# Editing a minibinder against a bacterial tyrosine phosphatase

We began with a helical minibinder of 67 residues, its first helix lying against a protein-tyrosine-phosphatase from Bacteroidota. Nothing was assayed: every structure and every effect on binding came from a model.

The target: MKILMVCLGNICRSPMAHGLMEEKIKQHQLAWQVDSAGTSAYHQGEAPDVRARSCMKKHHVDICNQQSRPFLKKDFEEFDLIFCMDKMNFRDVLSYTKSEVDKQKVKLILHEIDDELEEEVPDPYYGGEYGFENVYQMLDKATDAIIQHYSK

The starting binder: GRASPARRRQLRREILALRIQALGYALANVENDPEIAAELGERGRQAEIARLKEKIAYITQKYRESQ

Structure prediction before any mutation:
Amino acid sequence: MKILMVCLGNICRSPMAHGLMEEKIKQHQLAWQVDSAGTSAYHQGEAPDVRARSCMKKHHVDICNQQSRPFLKKDFEEFDLIFCMDKMNFRDVLSYTKSEVDKQKVKLILHEIDDELEEEVPDPYYGGEYGFENVYQMLDKATDAIIQHYSK
Amino acid sequence: GRASPARRRQLRREILALRIQALGYALANVENDPEIAAELGERGRQAEIARLKEKIAYITQKYRESQ
């Protein structure tokens, strides 16, 4: 199983989801791979935001070695599942393909909890320390749901 | 296997609660933080307060309906 986590900049939400998934893959002894990407190249090459790194360290997850990269059309060939943080990410990723096989790979990450959820993982960039913690809590629940859904 | 319907409802409620909390913190910041007030200007600040209050009300209603 190869999983891609996608947000806008690949410095906050998708690095946090990436790190959480890596930790849970290890804990569950799964032969899965996970990566992350951004729908924008604006932060390409940057490490995760210091606030995202601090939040994840508090939860004993190290994301410091990640680097932001843009989402590419070839990611449809490389990954089995593509989880988007919000509806704008979702629409942008879908814009790279007309293939129904590719489109079936793309999901809103909170839909793994409940596919009727209207809520998105909010961008915490301006939300302060508590914004990052709330994002962490949402992603922790969503990554548990992914493990439960696909590991059996 | 996917979580049971009951477990999914509970997780949905938890997500809605987290959203209400996050919006509450944002509202407090817009109302009280002078750097945010300076960035938005008074008209922008009031517009953002109104937007946040409306969204909080909407999600709070969704939360109540999920009981």

Every residue we mention above position 100 belongs to the target. The binder's Leu11, Ile15 and Leu18 covered a patch including Ile113, Leu117 and Met138. Around them, Arg12 paired with Asp114, Glu14 with Lys141, and Arg19 with Glu119. Farther along, Tyr25 met Tyr130, while helix 3 reached Glu118 and Glu119. This design was our first baseline, meaning the best so far, on which each round was built.

## Round 1: Phenylalanine in place of Arg8, tyrosine in place of Glu14

These two edits modified helix 1, and predicted affinity fell. Position 8 only grazed the target either way. Tyr14 still lay against the target's Lys141 but, being uncharged, lost the salt bridge. That may have been the cost, although the binder's N-terminal loop also lost two hydrogen bonds.

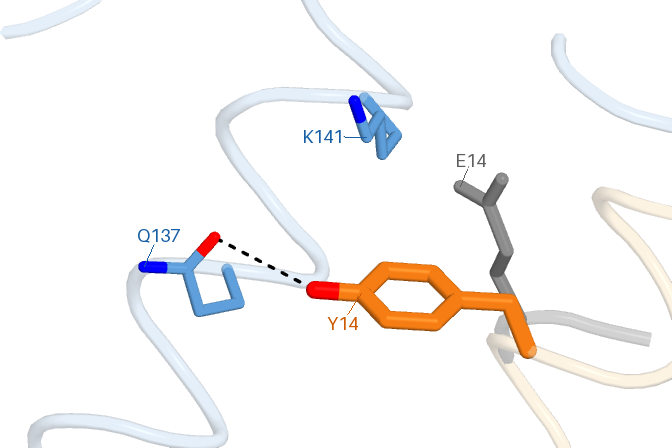
Tyrosine (orange, new) in place of Glu14 (gray, old), with the target's Gln137 and Lys141 (blue). Here and below, any dashes link polar atoms that lie close in one sampled model; a bond that most other predictions lack is treated as absent in the text.

## Round 2: Methionine in place of Leu11, glutamine in place of Arg12

With this pair in helix 1, the target was predicted to be engaged worse than by the baseline. Met11 kept Ile113 but let go of Lys141. Gln12 gave up arginine's salt bridge to Asp114 and its packing against Leu117. Either loss could have mattered.

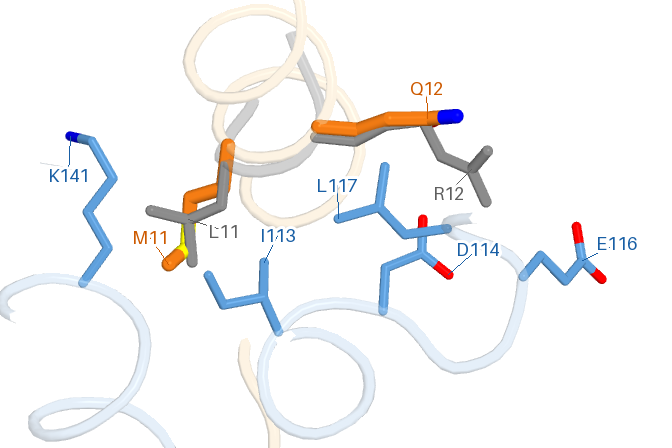
Methionine in place of Leu11 and glutamine in place of Arg12, with the target's Ile113, Asp114, Leu117 and Lys141.

## Round 3: Isoleucine in place of Arg8, glutamine in place of Leu18

In the modelled complex, this variant bound about as favorably as the baseline. In helix 1, Ile8 settled against Asp114, while polar Gln18 drew back from Gln137 and Met138. New contacts with the target's Tyr125 and Tyr126 may have offset the losses. We kept neither edit.

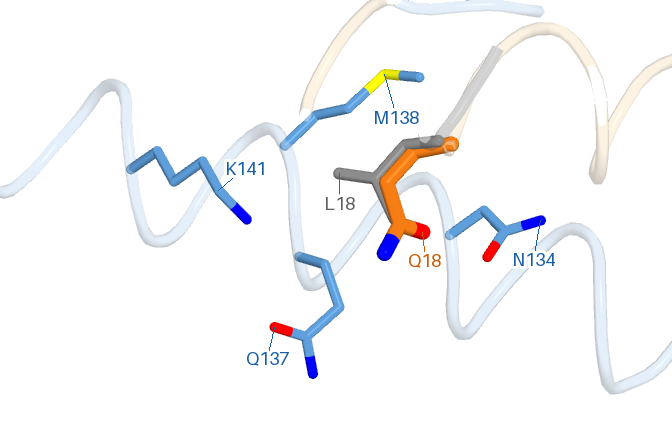
Glutamine in place of Leu18, with the target's Asn134, Gln137, Met138 and Lys141.

## Round 4: Serine in place of Ala3, arginine in place of Lys62

Here the N-terminal loop and helix 3 were modified, and computed affinity held about steady. Ser3 added a hydrogen bond to Gln148, and Arg62 moved a salt bridge from Glu118 to Glu119, perhaps an even trade. The baseline stayed.

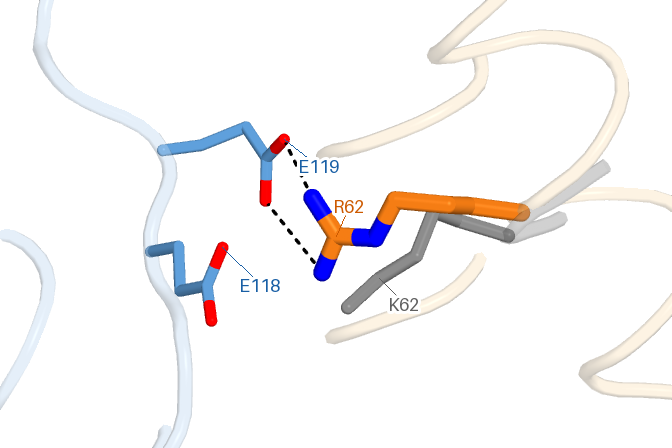
Arginine in place of Lys62, with the target's Glu118 and Glu119.

## Round 5: Asparagine in place of Gly1

With asparagine at the binder's tip, the target was engaged about as well as before in the model. The backbone hydrogen bond to Gln148 disappeared, as did Arg2's bond to His111, suggesting that these loop contacts contributed little. Glycine remained.

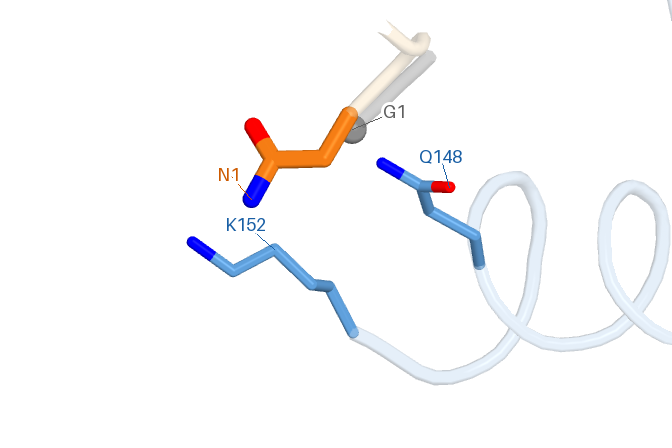
Asparagine in place of Gly1, with the target's Gln148 and Lys152.

## Round 6: Alanine in place of Gly1, proline in place of Leu18

Modelled with the target, this variant bound less favorably than the baseline. Ala1 lost the bond to Gln148, and Pro18 lost the packing against Gln137 and Met138. The binder's Glu14 and Lys62 shed salt bridges, though Arg8 gained others. Proline lacks the backbone hydrogen that helices rely on, so it plausibly disturbed helix 1.

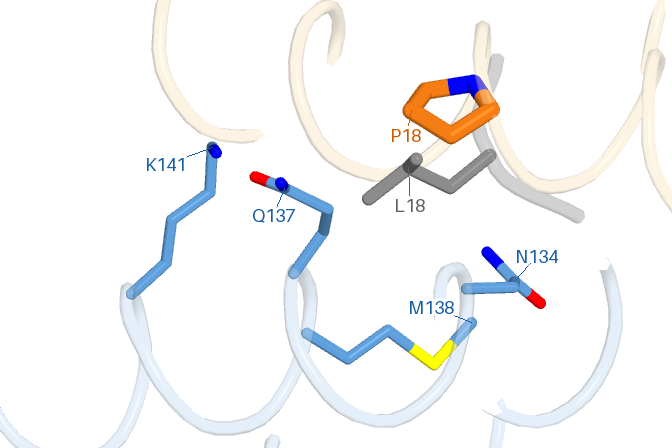
Proline in place of Leu18, with the target's Asn134, Gln137, Met138 and Lys141.

## Round 7: Histidine in place of Ile59

This single edit altered helix 3, and expected affinity was essentially unchanged. His59 rested on Glu119 as isoleucine had, and added a hydrogen bond to it. Such a bond may only repay the cost of displacing water. We retained isoleucine.

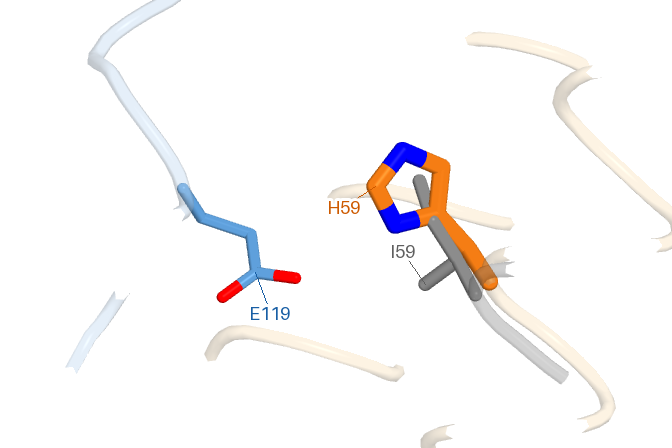
Histidine in place of Ile59, with the target's Glu119.

## Round 8: Histidine in place of Arg19

With histidine midway along helix 1, predicted engagement was better than the baseline's. His19 kept Pro122 and Met138 while surrendering the salt bridge to Glu119. Elsewhere, Arg2 paired with Asp115, Arg8 met Asp114, and Ala26 met Tyr126. We can infer that a compact side chain suited this partly nonpolar spot better than a long, charged one. This became the baseline.

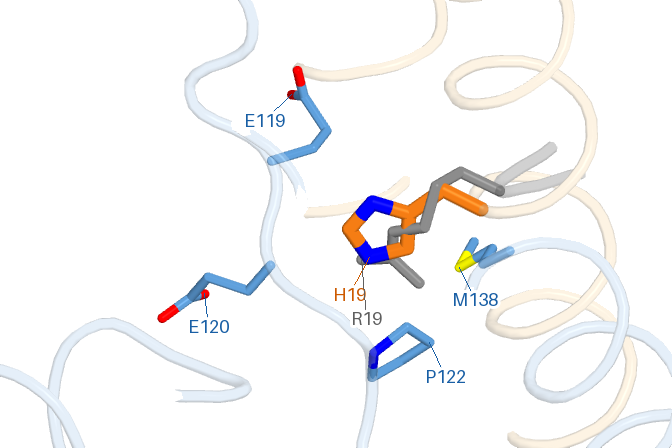
Histidine in place of Arg19, with the target's Glu119, Glu120, Pro122 and Met138.

## Round 9: Threonine in place of Ala3, methionine in place of Tyr25

In the computed complex, this variant bound far less favorably than the baseline. Loop position 3 still only brushed Gln148. In helix 1, tyrosine had covered both Gly127 and Tyr130, whereas methionine reached only Tyr130. Losing the flat ring may have hurt, but the binder's Gly1, Arg2 and Ala22 lost contacts too.

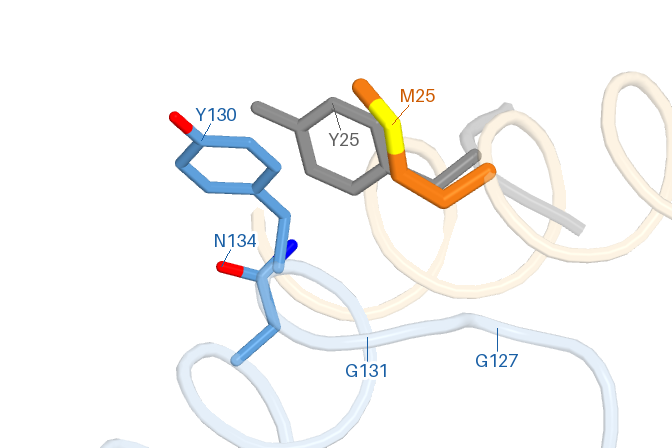
Methionine in place of Tyr25, with the target's Gly127, Tyr130, Gly131 and Asn134.

## Round 10: Methionine in place of Glu39, arginine in place of Glu48

These edits changed helices 2 and 3, and predicted affinity dropped. Met39 touched the target's Tyr126 without glutamate's hydrogen bond, and position 48 went from skimming that ring to having no stable partner. Leu40 also left Tyr126, and Arg2 lost its salt bridge. A looser hold on the tyrosine was one possible cause.

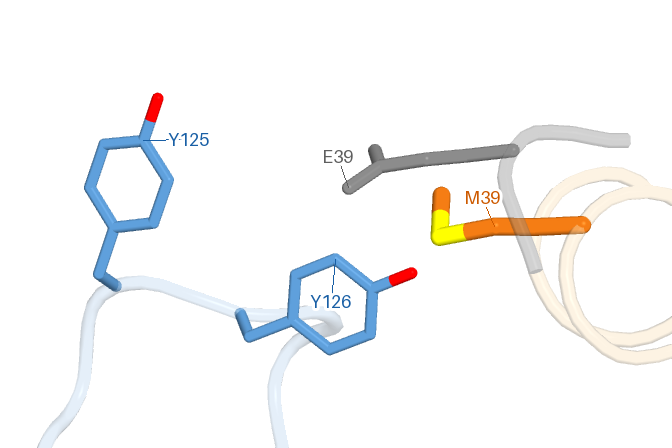
Methionine in place of Glu39, with the target's Tyr125 and Tyr126.

## Round 11: Alanine in place of Leu18, isoleucine in place of Leu23

With both edits in helix 1, the model had the target engaged far worse than by the baseline. Leu18 had spanned Asn134, Gln137, Met138 and Lys141; alanine reached only Met138. Position 23 lost its faint touch on Pro122, and Gln21 its hydrogen bond to Asn134. Alanine probably left the patch underfilled, though we never saw it alone.

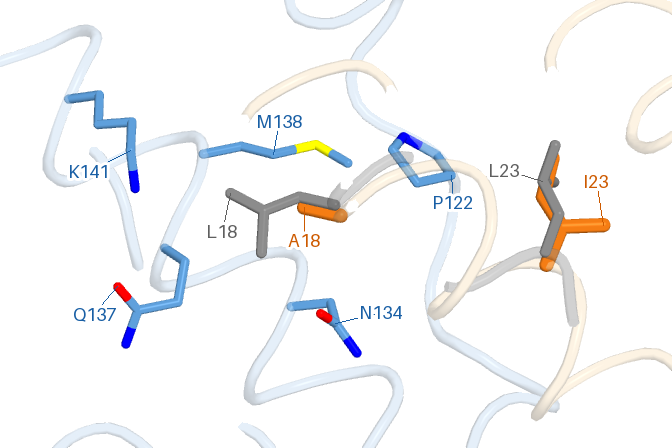
Alanine in place of Leu18 and isoleucine in place of Leu23, with the target's Pro122, Asn134, Gln137 and Met138.

## Round 12: Histidine in place of Tyr25, serine in place of Ala26

In the modelled complex, this variant bound more favorably than the baseline. Late in helix 1, His25 kept a ring against Gly127 and Tyr130. Ser26 stayed against Tyr126 and added a hydrogen bond to Gly127's backbone, while Ala22's backbone bonded to Asn134. A small hydroxyl group seemed well suited to the accessible backbone of a glycine, though either edit could have helped. Both were carried forward.

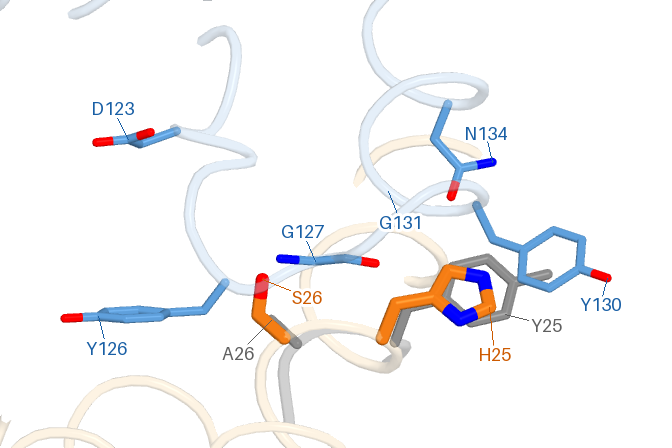
Histidine in place of Tyr25 and serine in place of Ala26, with the target's Tyr126, Gly127, Tyr130 and Asn134.

## Round 13: Phenylalanine in place of His19, methionine in place of Asn29

Helix 1 took both edits, and computed affinity fell sharply. In the baseline, His19 hydrogen-bonded to Glu119 and Asn29 to the backbone of Tyr126. Their replacements offered only packing. The larger ring may have crowded the space by Pro122 and Met138, or the target's backbone may have missed its polar partner.

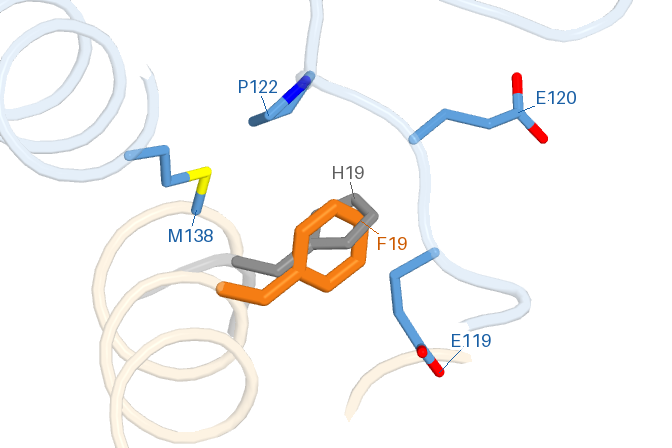
Phenylalanine in place of His19, with the target's Glu119, Glu120, Pro122 and Met138.

## Round 14: Glutamine in place of Leu18, serine in place of Gln21

With these edits in helix 1, predicted engagement was far worse than the baseline's. Ser21 preserved a hydrogen bond to Asn134, but Gln18 no longer leaned on that residue, and Ala22 lost its bond to it. Recall that Gln18 was tolerated in round 3. The damage could therefore have come from Ser21, from the combination, or from a baseline now more dependent on Asn134.

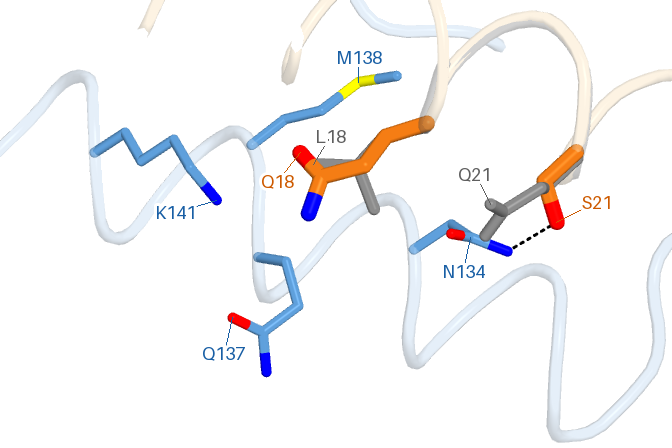
Glutamine in place of Leu18 and serine in place of Gln21, with the target's Asn134, Gln137 and Met138.

## Round 15: Tyrosine in place of Leu16, isoleucine in place of His19

Modelled with the target, this helix 1 variant bound more favorably than the baseline. Tyr16 kept Glu119 and extended to Leu117. Ile19 traded the hydrogen bond to Glu119 for packing, while holding Pro122 and Met138. Nearby, Arg8 gained a salt bridge to Asp114, and Arg12 settled against Asp114 and Glu116. The pair apparently fitted this target loop more closely, and both joined the baseline.

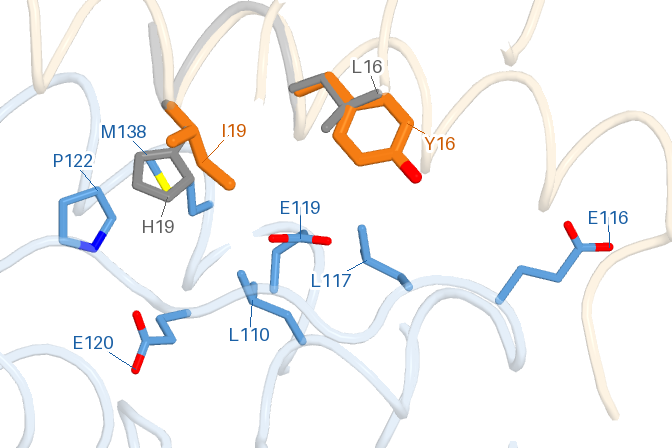
Tyrosine in place of Leu16 and isoleucine in place of His19, with the target's Leu117, Glu119, Pro122 and Met138.

## Round 16: Isoleucine in place of Arg8, methionine in place of His25

These edits lay toward opposite ends of helix 1, and expected affinity dropped steeply. Ile8 still touched Asp114 but forfeited the salt bridge, which had not been there to lose in round 3. Met25 kept histidine's partners, Gly127 and Tyr130, so its contacts explained little. Still, methionine at this position had now accompanied two large predicted losses.

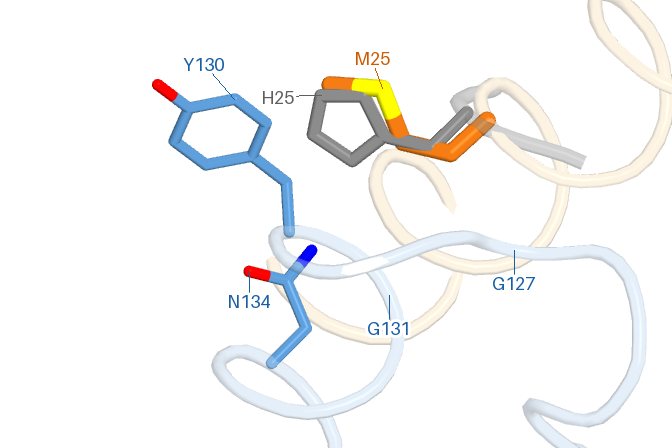
Methionine in place of His25, with the target's Gly127, Tyr130, Gly131 and Asn134.

## Round 17: Phenylalanine in place of both Ile36 and Leu40

With two rings added to helix 2, the target was predicted to be engaged worse than by the baseline. Both lay against Tyr126, as their predecessors had, but the binder's Ser26 and Val30 lost their packing there. The added bulk may have displaced those neighbors.

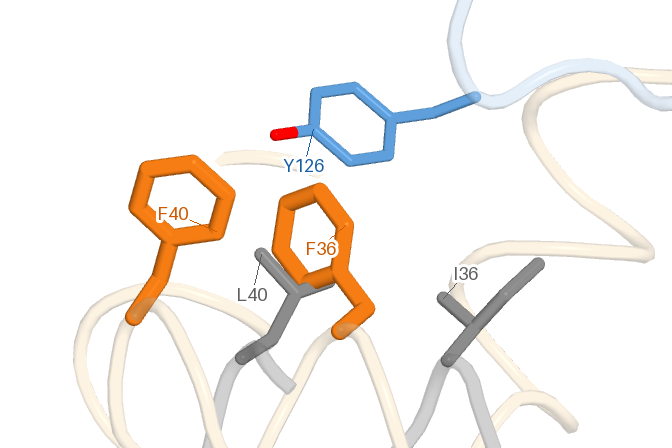
Phenylalanine in place of both Ile36 and Leu40, with the target's Tyr126.

## The design with Tyr16, Ile19, His25 and Ser26

The best design came from round 15: GRASPARRRQLRREIYALIIQALGHSLANVENDPEIAAELGERGRQAEIARLKEKIAYITQKYRESQ

It carried tyrosine in place of Leu16, isoleucine in place of Arg19, histidine in place of Tyr25 and serine in place of Ala26. Its predicted binding was far better than the starting design's, and its interface was modelled with confidence.

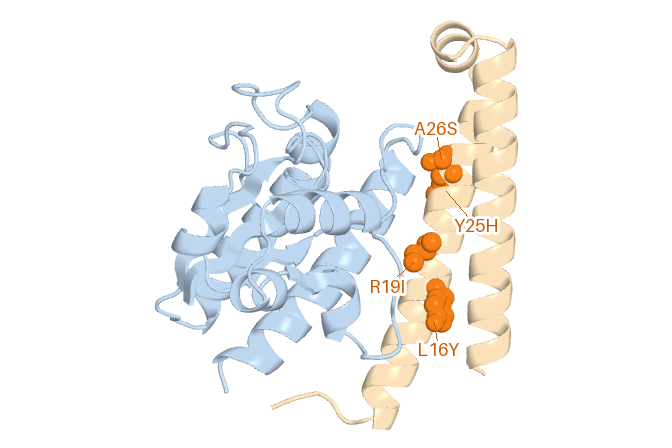
The whole final complex, with the target pale blue, the binder pale orange and the side chains changed from the start as orange spheres.

## What this target wants from a binder

The predictions favored an interface carried by helix 1, with nonpolar side chains at binder positions 11, 15, 18 and 19 covering the target's Ile113, Leu117, Pro122 and Met138. Nothing tried at 18 beat leucine. At 19, histidine outperformed arginine on its own, and isoleucine did better still when paired with Tyr16. Around that core, the favored design kept arginines at 8 and 12 facing Asp114, and glutamate at 14 facing Lys141.

Farther along, the models preferred glutamine at 21 beside Asn134, a ring at 25 against Gly127 and Tyr130, and small polar side chains at 26 and 29 to bond with the target's backbone. Ile36, Glu39 and Leu40 completed the enclosure of Tyr126.

The warnings all came from paired edits, so they remained tentative. The predictions disfavored alanine or proline at 18, phenylalanine at 19, methionine at 25, extra bulk around Tyr126, and giving up the salt bridges to Asp114 and Lys141. Extra hydrogen bonds from the N-terminal loop or helix 3 brought no clear predicted gain.